# A minibinder against dynein light chain

The starting design was a 67-residue minibinder built from strands, and modelling could not settle how it sat on its target, dynein light chain from Strongyloidea.

Target sequence: MNFASRRKMSARRRESRRWRDPLEKALRPENILLKETNASKAKASDAILLLGRAIEECGIENEIATFLKKKFDEKHGDTWQCIVGRNFGMHLDCVEFIHMYISKISILLFRC

Starting design: GRHRLRVEHINEAGEPKVIELTKDAPEIDLTIEADFDPARRHLTLEISIEADNGSIFAILELPVPPQ

Predicted complex (target, then binder):
């Protein structure tokens, strides 16, 4: 891999890509569901609050992942990872994770 | 390993299917964008996977060992 390159190497395929769709206007932060976590209550509560902010501030789903990862890195240290998507399941072996839902969107915030 | 991630596609009926990344995999639209931070020596990956009725976007940040 050329680590000096910052250009996109993939071709964009089509306008119908799900991760480019605008967030649904009906998404409400109070409808965020905490599915599962092994993190402290304080971290889990913060993740829920930050997801609520992401829903209000972000225009597309992939921006949620970037928003949450960056905010968690800033507030909680370490290097966090984030996965956002629909209709997927995960098997995860990690140190700390917070799994949330809003509508059909699944959000996994974790560190290894 | 300690850091395994296995992705499953869940169909509209809520039934999981494992997506294997082989030449026989279901139709998958995969995009990977990489950004290296030389000061921190971290590689940030933005990974998008889209299938017929499912999608994933992942942002992963990995340390890169010195060469």
């Amino acid at each position: 891999m050329n680590f000096a390159s910052r250009r996109k190497m993939s071709a964009r395929r089509r306008e119908s890509r799900r991760w480019r769709d605008p967030l649904e206007k009906a998404l409400r932060p109070e409808n965020i569901l905490l599915k599962e976590t092994n993190a402290s209550k304080a971290k889990a509560s913060d993740a829920i609050l930050l997801l609520g902010r992401a829903i209000e501030e972000c225009g597309i789903e992939n921006e949620i992942a970037t928003f949450l990862k960056k905010k968690f890195d800033e507030k909680h240290g370490d290097t966090w990872q984030c996965i956002v998507g629909r209709n997927f399941g995960m098997h995860l072996d990690c140190v700390e994770f917070i799994h949330m839902y809003i509508s059909k969107i699944s959000i996994l915030l974790f560190r290894c | 390993g300690r850091h395994r991630l296995r992705v499953e596609h869940i169909n509209e009926a809520g039934e999981p299917k494992v997506i294997e990344l082989t030449k026989d995999a279901p139709e998958i639209d995969l995009t990977i964008e990489a950004d290296f931070d030389p000061a921190r020596r971290h590689l940030t990956l933005e990974i998008s996977i889209e299938a017929d009725n499912g999608s994933i976007f992942a942002i992963l940040e990995l340390p890169v060992p010195p060469q």

All structures here were computed, and the verdicts came from predicted interface scores, not measured affinities. Each candidate was made from, and compared with, the best design so far, called the baseline.

## The binder's strands

The first candidate carried G54P and A58G in strand 5, where neither original residue had a reliable target partner. It was a poorer predicted binder, and its placement remained unresolved. Proline lacks a backbone NH and glycine is very flexible, so either may have unsettled the strand.

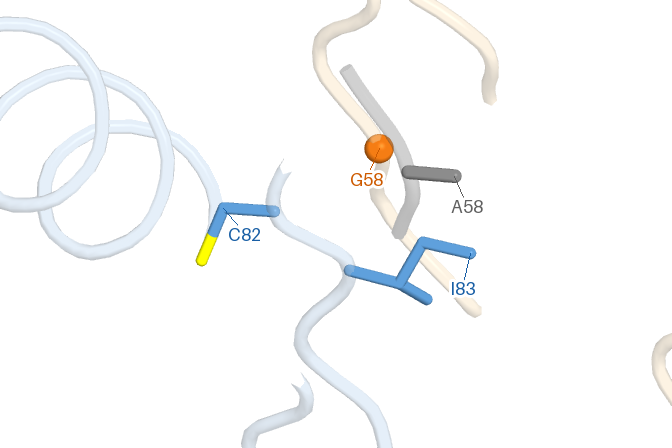
A58G is shown with target C82 and I83, with the old side chain gray, the new one orange and target residues blue. Throughout, dashed lines are the polar contacts of just the one model drawn; the description keeps to bonds found in a majority of the models.

Next came E8M in strand 1 and F57V in strand 5, again at positions without dependable contacts. This pair was inferior by the score. With the docking still uncertain, no contact could explain why.

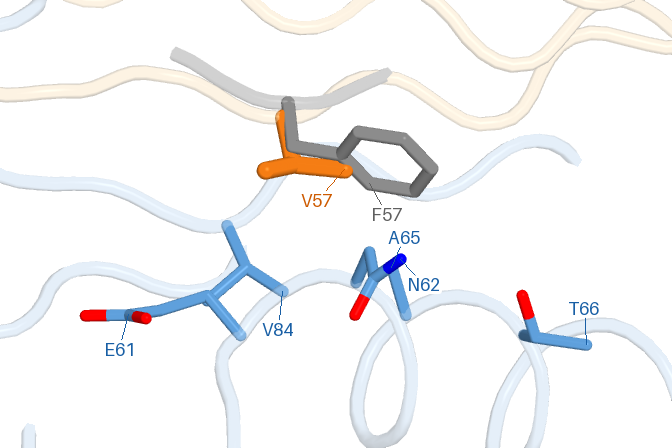
F57V is shown with target E61, N62, A65, T66 and V84.

H9F and P16E changed strands 1 and 2, where the old residues had no established partners. The candidate was a better predicted binder and became the baseline. The binder now had a defined position, although its F9 made no consistent contact and its E16 only grazed target D93. Removing proline may have regularized strand 2, but neither mutation was tested alone.

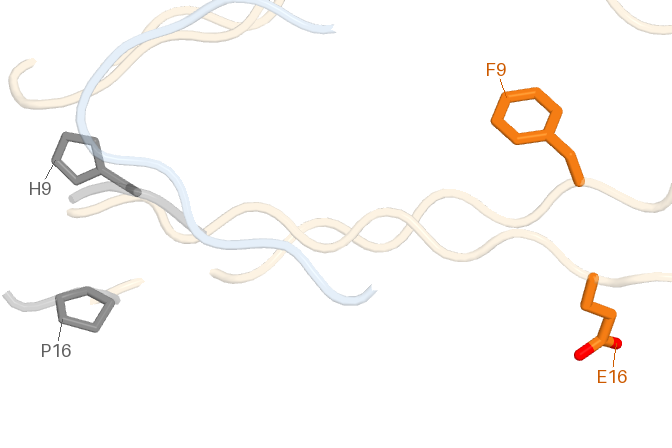
H9F and P16E are shown with the old binder laid onto the new pose.

## Around the target's strand edge and neighboring helix

In this baseline, binder strand 5 paired with the backbone of target C82 and V84. H42Q and A58F replaced a histidine that brushed target T79 and an alanine that lightly met target C82 and I83. The result was a far poorer predicted binder, with no reliable placement. Phenylalanine may have been too bulky beside the paired strands, though H42Q could also have contributed.

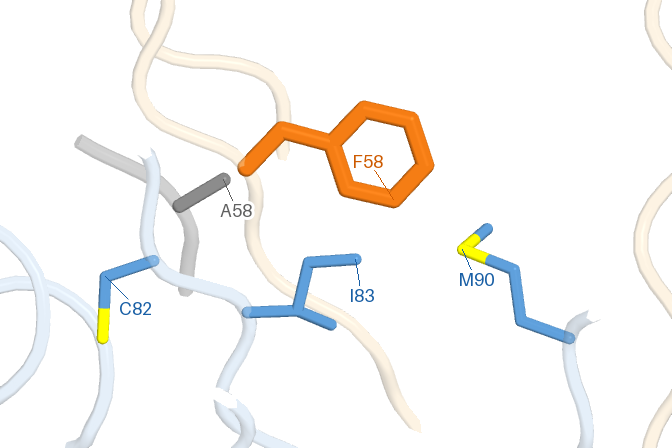
A58F is shown with target C82, I83 and M90.

Another candidate combined D29A in strand 3 with A51G in strand 4. Binder D29 had formed a salt bridge with target R17, while binder A51 had no regular partner. By the score it was inferior, and its docking became uncertain. Losing the charge pair or loosening strand 4 could have been responsible.

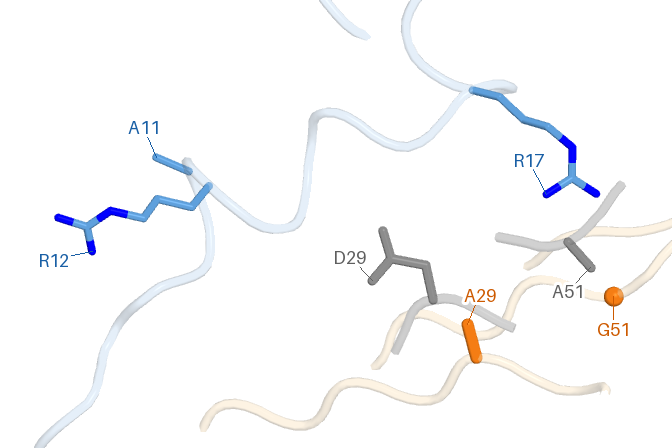
D29A and A51G are shown with target A11, R12 and R17.

F57I and E61H both lay in strand 5. Binder F57 had rested against target N62, A65 and V84. Binder E61 had formed a salt bridge with target K69, touched target T79 and hydrogen-bonded through its backbone to target Q81, all near the like charge of target D73. The candidate was far inferior by the score and could no longer be placed with confidence. The target helix may have favored a broad ring, an acid opposite its lysine, or both.

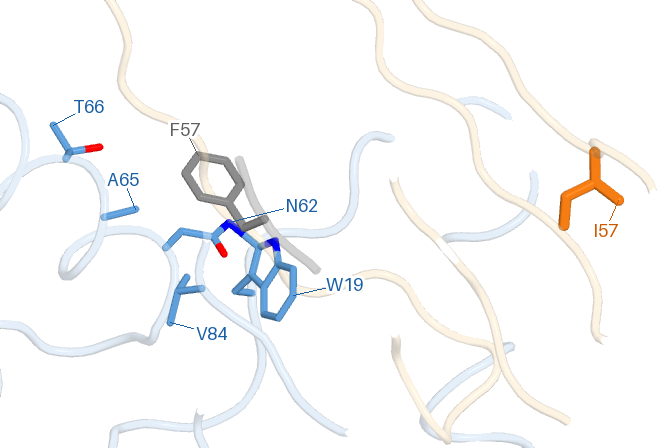
F57I is shown laid onto the earlier design's pose, with target W19, N62, A65, T66 and V84.

E61S changed that same partner of target K69, alongside K17R. Binder K17 had lain against target D93 and C112, hydrogen-bonding to the former's backbone. This was a poorer predicted binder, without a settled position. Arginine preserved its site's charge whereas serine did not, which made the lost salt bridge a plausible but unproven cause.

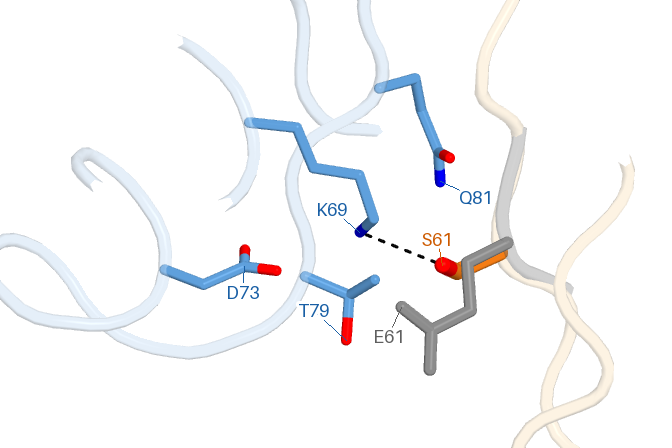
Binder E61S is shown with target K69, D73, T79 and Q81.

## Binder strands 2 and 5

I19D replaced a strand 2 isoleucine that leaned on target I83, and A51L enlarged a residue with no lasting contact. The candidate was comparable by the score, so the baseline stayed. Neither new residue engaged the target steadily. The binder shifted, its F57 ceasing to pack against target V84 while its H3 reached target D93 and C94, so gains may have offset losses.

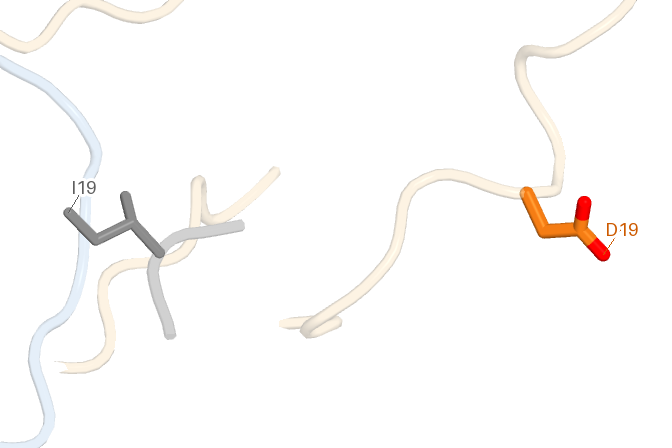
I19D is shown with the old binder laid onto the new pose.

V18T was then paired with I59V. Binder V18 had just brushed target H91, whereas binder I59 had nestled among target A65, T66, K69 and C82. A poorer predicted binder resulted. In the shifted complex, binder T18 found no steady partner, and binder V59 kept the backbone hydrogen bond to target C82 but stopped packing there. Binder F57 also lost its packing against target V84. Valine was perhaps too short for the site.

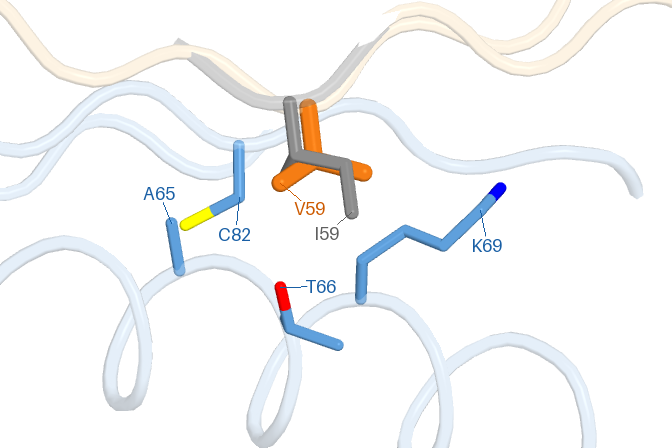
I59V is shown with target A65, T66, K69 and C82.

I59W put tryptophan into that same site between the target's helix and strand, while D52L changed a loop residue without regular contacts. This candidate was a far poorer predicted binder, and no trustworthy docking remained. The large ring probably did not fit, although a hydrophobic residue in the loop may also have hurt.

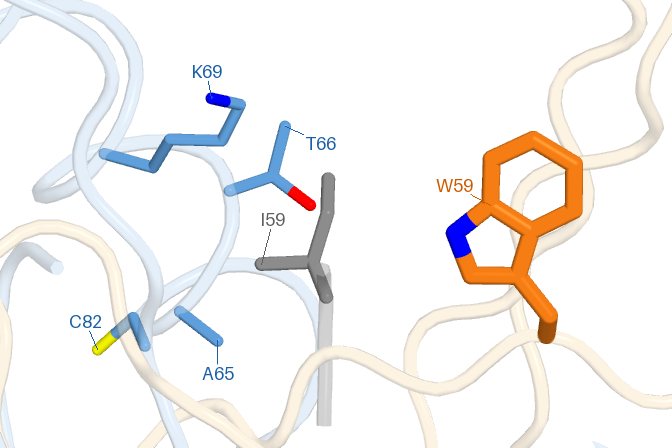
I59W is shown laid onto the earlier design's pose, with target A65, T66, K69 and C82.

V18T returned, this time with K23M. The valine had skimmed target H91, and the lysine had no consistent partner. Far superior by the score, this candidate became the baseline. The binder shifted, and its T18 paired backbone to backbone with target D93, while its M23 lightly touched target R86, N87 and F88. Binder F9 and N11 reached target C112 and binder I19 met target L92, although binder F57 gave up packing against target V84.

Threonine suits strands, and the pair may have helped strand 2 settle along the target. Since V18T had also appeared in an inferior candidate, it could not take the credit alone.

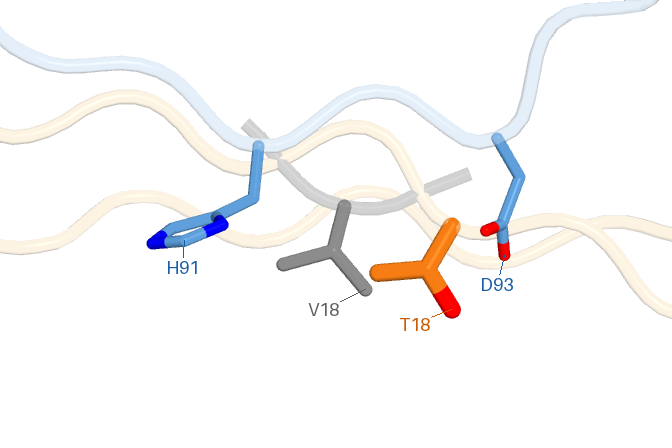
V18T is shown with target H91 and D93.

H42E and F57L followed. Binder H42 had grazed target T79, and binder F57 had rested on target N62 and A65. The pair was far inferior by the score. Binder E42 had no stable contact, and although the leucine kept the ring's partners, the binder moved. Its L21 and D24 gained contacts, but its T22, N53 and S55 lost hydrogen bonds to target G89, N87 and E61, respectively. Valine, isoleucine and leucine at binder position 57 had all accompanied declines, suggesting that the ring mattered, though each came with another mutation.

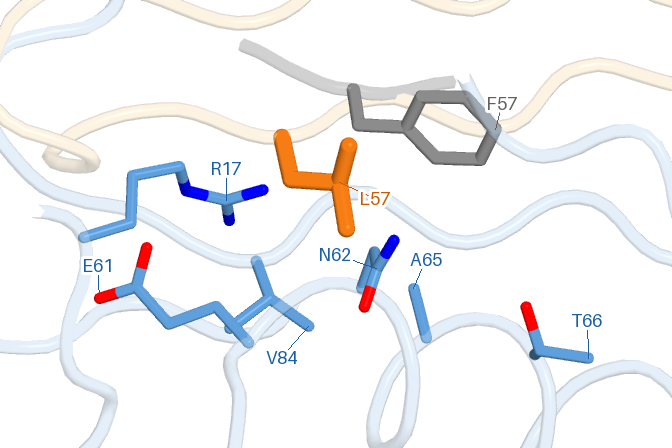
F57L is shown with target R17, E61, N62, A65, T66 and V84.

## The target's C-terminus and the interface rim

N11H replaced an asparagine hydrogen-bonded to the backbone of target C112, and L62R replaced a leucine that only just reached target Q81. This made a far poorer predicted binder. Binder H11 touched target C112 without the hydrogen bond, and binder R62 found no steady partner. Binder T18 lost a hydrogen bond to target D93, and binder I19 left target C112. These losses apparently outweighed gains that included a salt bridge from binder K17 to target D93.

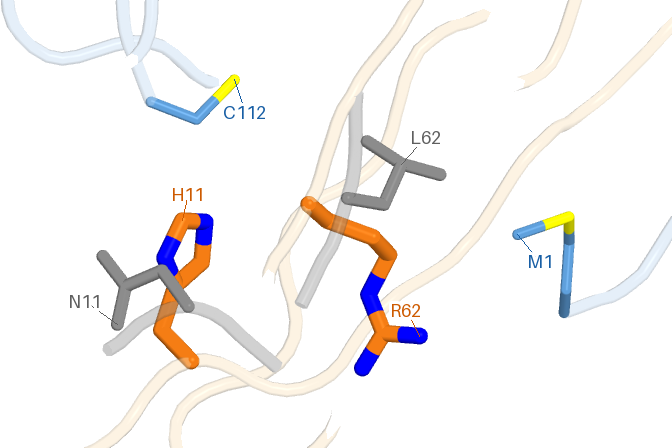
N11H and L62R are shown with target M1 and C112, with the old binder laid onto the new pose.

E15R and A39E altered charges in strand 2 and a loop, where neither residue had engaged the target consistently. The candidate was about as good a predicted binder and was not carried forward. The replacements also lacked steady contacts, which probably explained the tolerance.

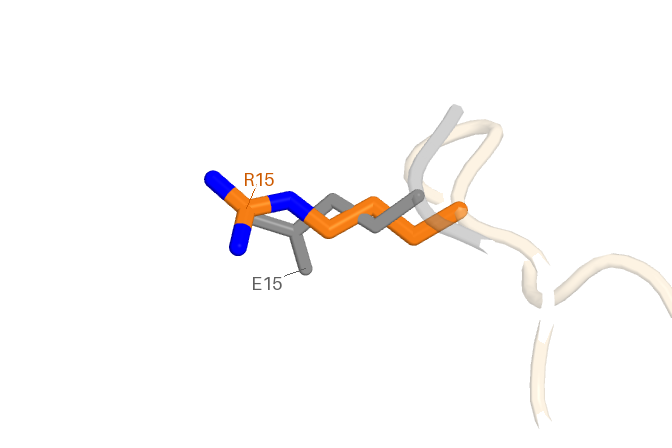
Binder E15R is shown in close-up.

## Side chains along the paired strands

S55Y and I59L revisited strand 5. Binder S55 had hydrogen-bonded to target E61 and the backbone of target R86, while binder I59 sat against target A65, T66, K69 and C82. The candidate was roughly level by the score, leaving the baseline in place. Tyrosine traded the side-chain hydrogen bond for packing against target E61, G85 and R86, and leucine kept the helix contacts but no longer packed against target C82. Both retained their backbone pairing, so the exchanges may have balanced.

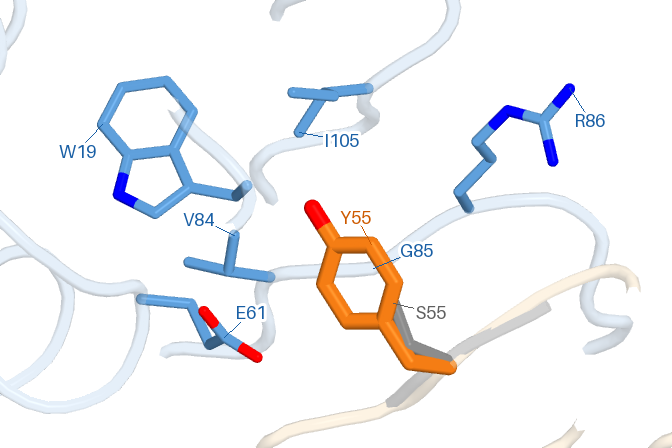
S55Y is shown with target W19, E61, V84, G85, R86 and I105, with the old binder laid onto the new pose.

F9L and L21S changed a ring that lay on target C112 and a leucine in light contact with target I83, F88, G89 and M90. By the score, this was far inferior. Binder L9 lost steady contact, and binder S21 merely brushed target F88 and G89. As the binder shifted, its T18 and T22 lost hydrogen bonds and its I19 left target C112. Reduced hydrophobic bulk at either site may have loosened strand 2.

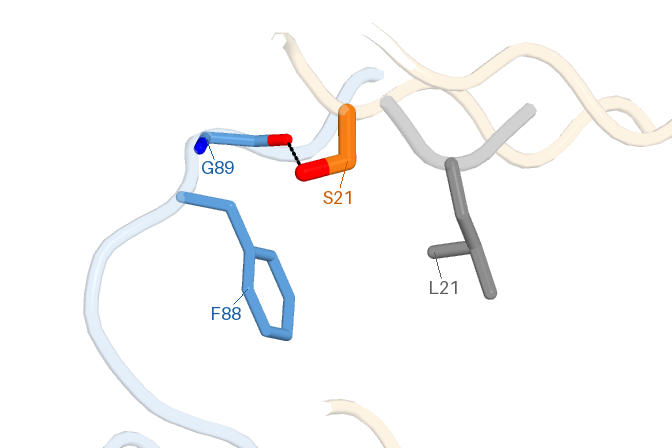
L21S is shown with target F88 and G89, with the old binder laid onto the new pose.

L21W enlarged that same lightly touching leucine, while E16M replaced a glutamate that skimmed target D93. The candidate was a poorer predicted binder. Methionine kept the glancing contact and tryptophan pressed against target I83, F88 and M90, but binder T22 lost its side-chain hydrogen bond to the backbone of target G89. The added bulk may have disturbed the neighboring geometry.

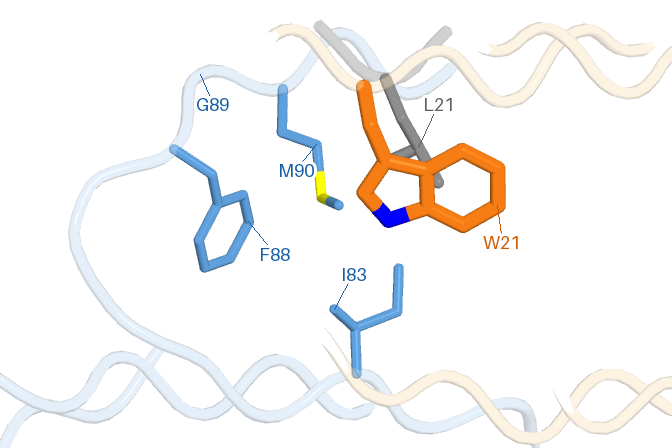
L21W is shown with target I83, F88, G89 and M90.

E50R and E61F replaced binder glutamates, the former without a regular partner and the latter salt-bridged to target K69. This candidate was inferior by the score. Binder R50 grazed target E61. Binder F61 kept the packing against target K69 and T79 and the backbone bond to target Q81, but had no charge to offer, and binder I59 lost target T66. As with histidine and serine at this site, the missing acid was a likely contributor.

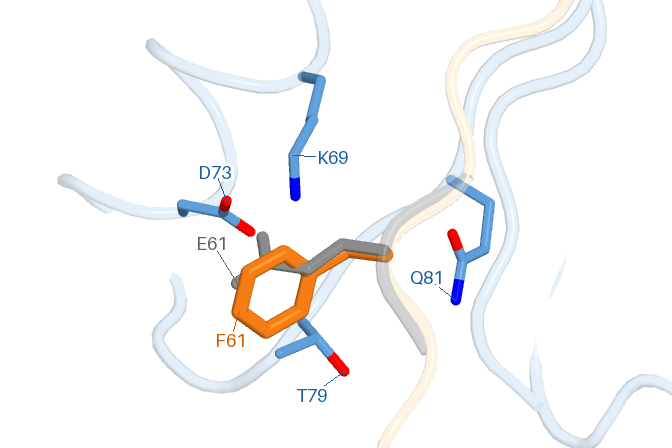
Binder E61F is shown with target K69, D73, T79 and Q81.

## The whole interface

The best design carried H9F, P16E, V18T and K23M. It was a far better predicted binder than the start, with a confidently modelled interface.

Final design: GRHRLRVEFINEAGEEKTIELTMDAPEIDLTIEADFDPARRHLTLEISIEADNGSIFAILELPVPPQ

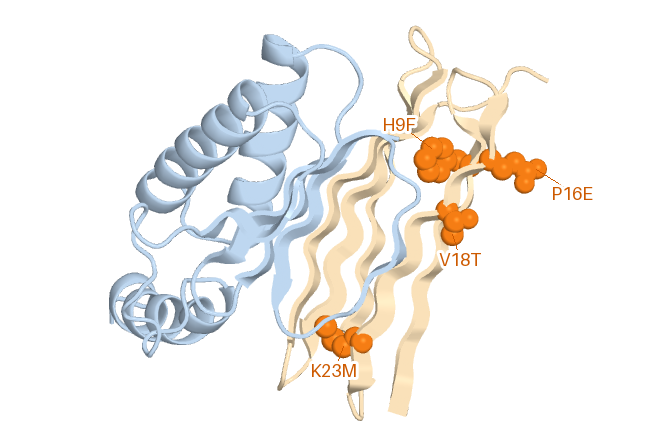
The final complex is shown with the target pale blue, the binder pale orange and side chains that differ from the start as orange spheres.

The predictions favored a binder that paired backbones with the target along two stretches. Binder T18, E20 and T22 met target D93, H91 and G89, while binder S55, F57 and I59 met target R86, V84 and C82.

Because mutations came in pairs, the side-chain preferences remained inferences. On binder strand 5, the predictions favored an aromatic ring at 57, a medium hydrophobic residue such as isoleucine or leucine at 59, and an acid at 61 facing target K69. Near target C112, they favored binder F9 for packing and N11 for hydrogen bonding. On binder strand 2, they favored T18 together with M23, and a moderately sized hydrophobic residue at 21. Binder I19 lay against target L92, F110 and C112, although aspartate had been tolerated there in an earlier baseline.

The predictions disfavored candidates that put glycine or proline into the binder's strands, large rings at its positions 21, 58 or 59, or smaller side chains at 21, 57 or 59. They also disfavored candidates that gained packing but gave up hydrogen bonds to the target's backbone.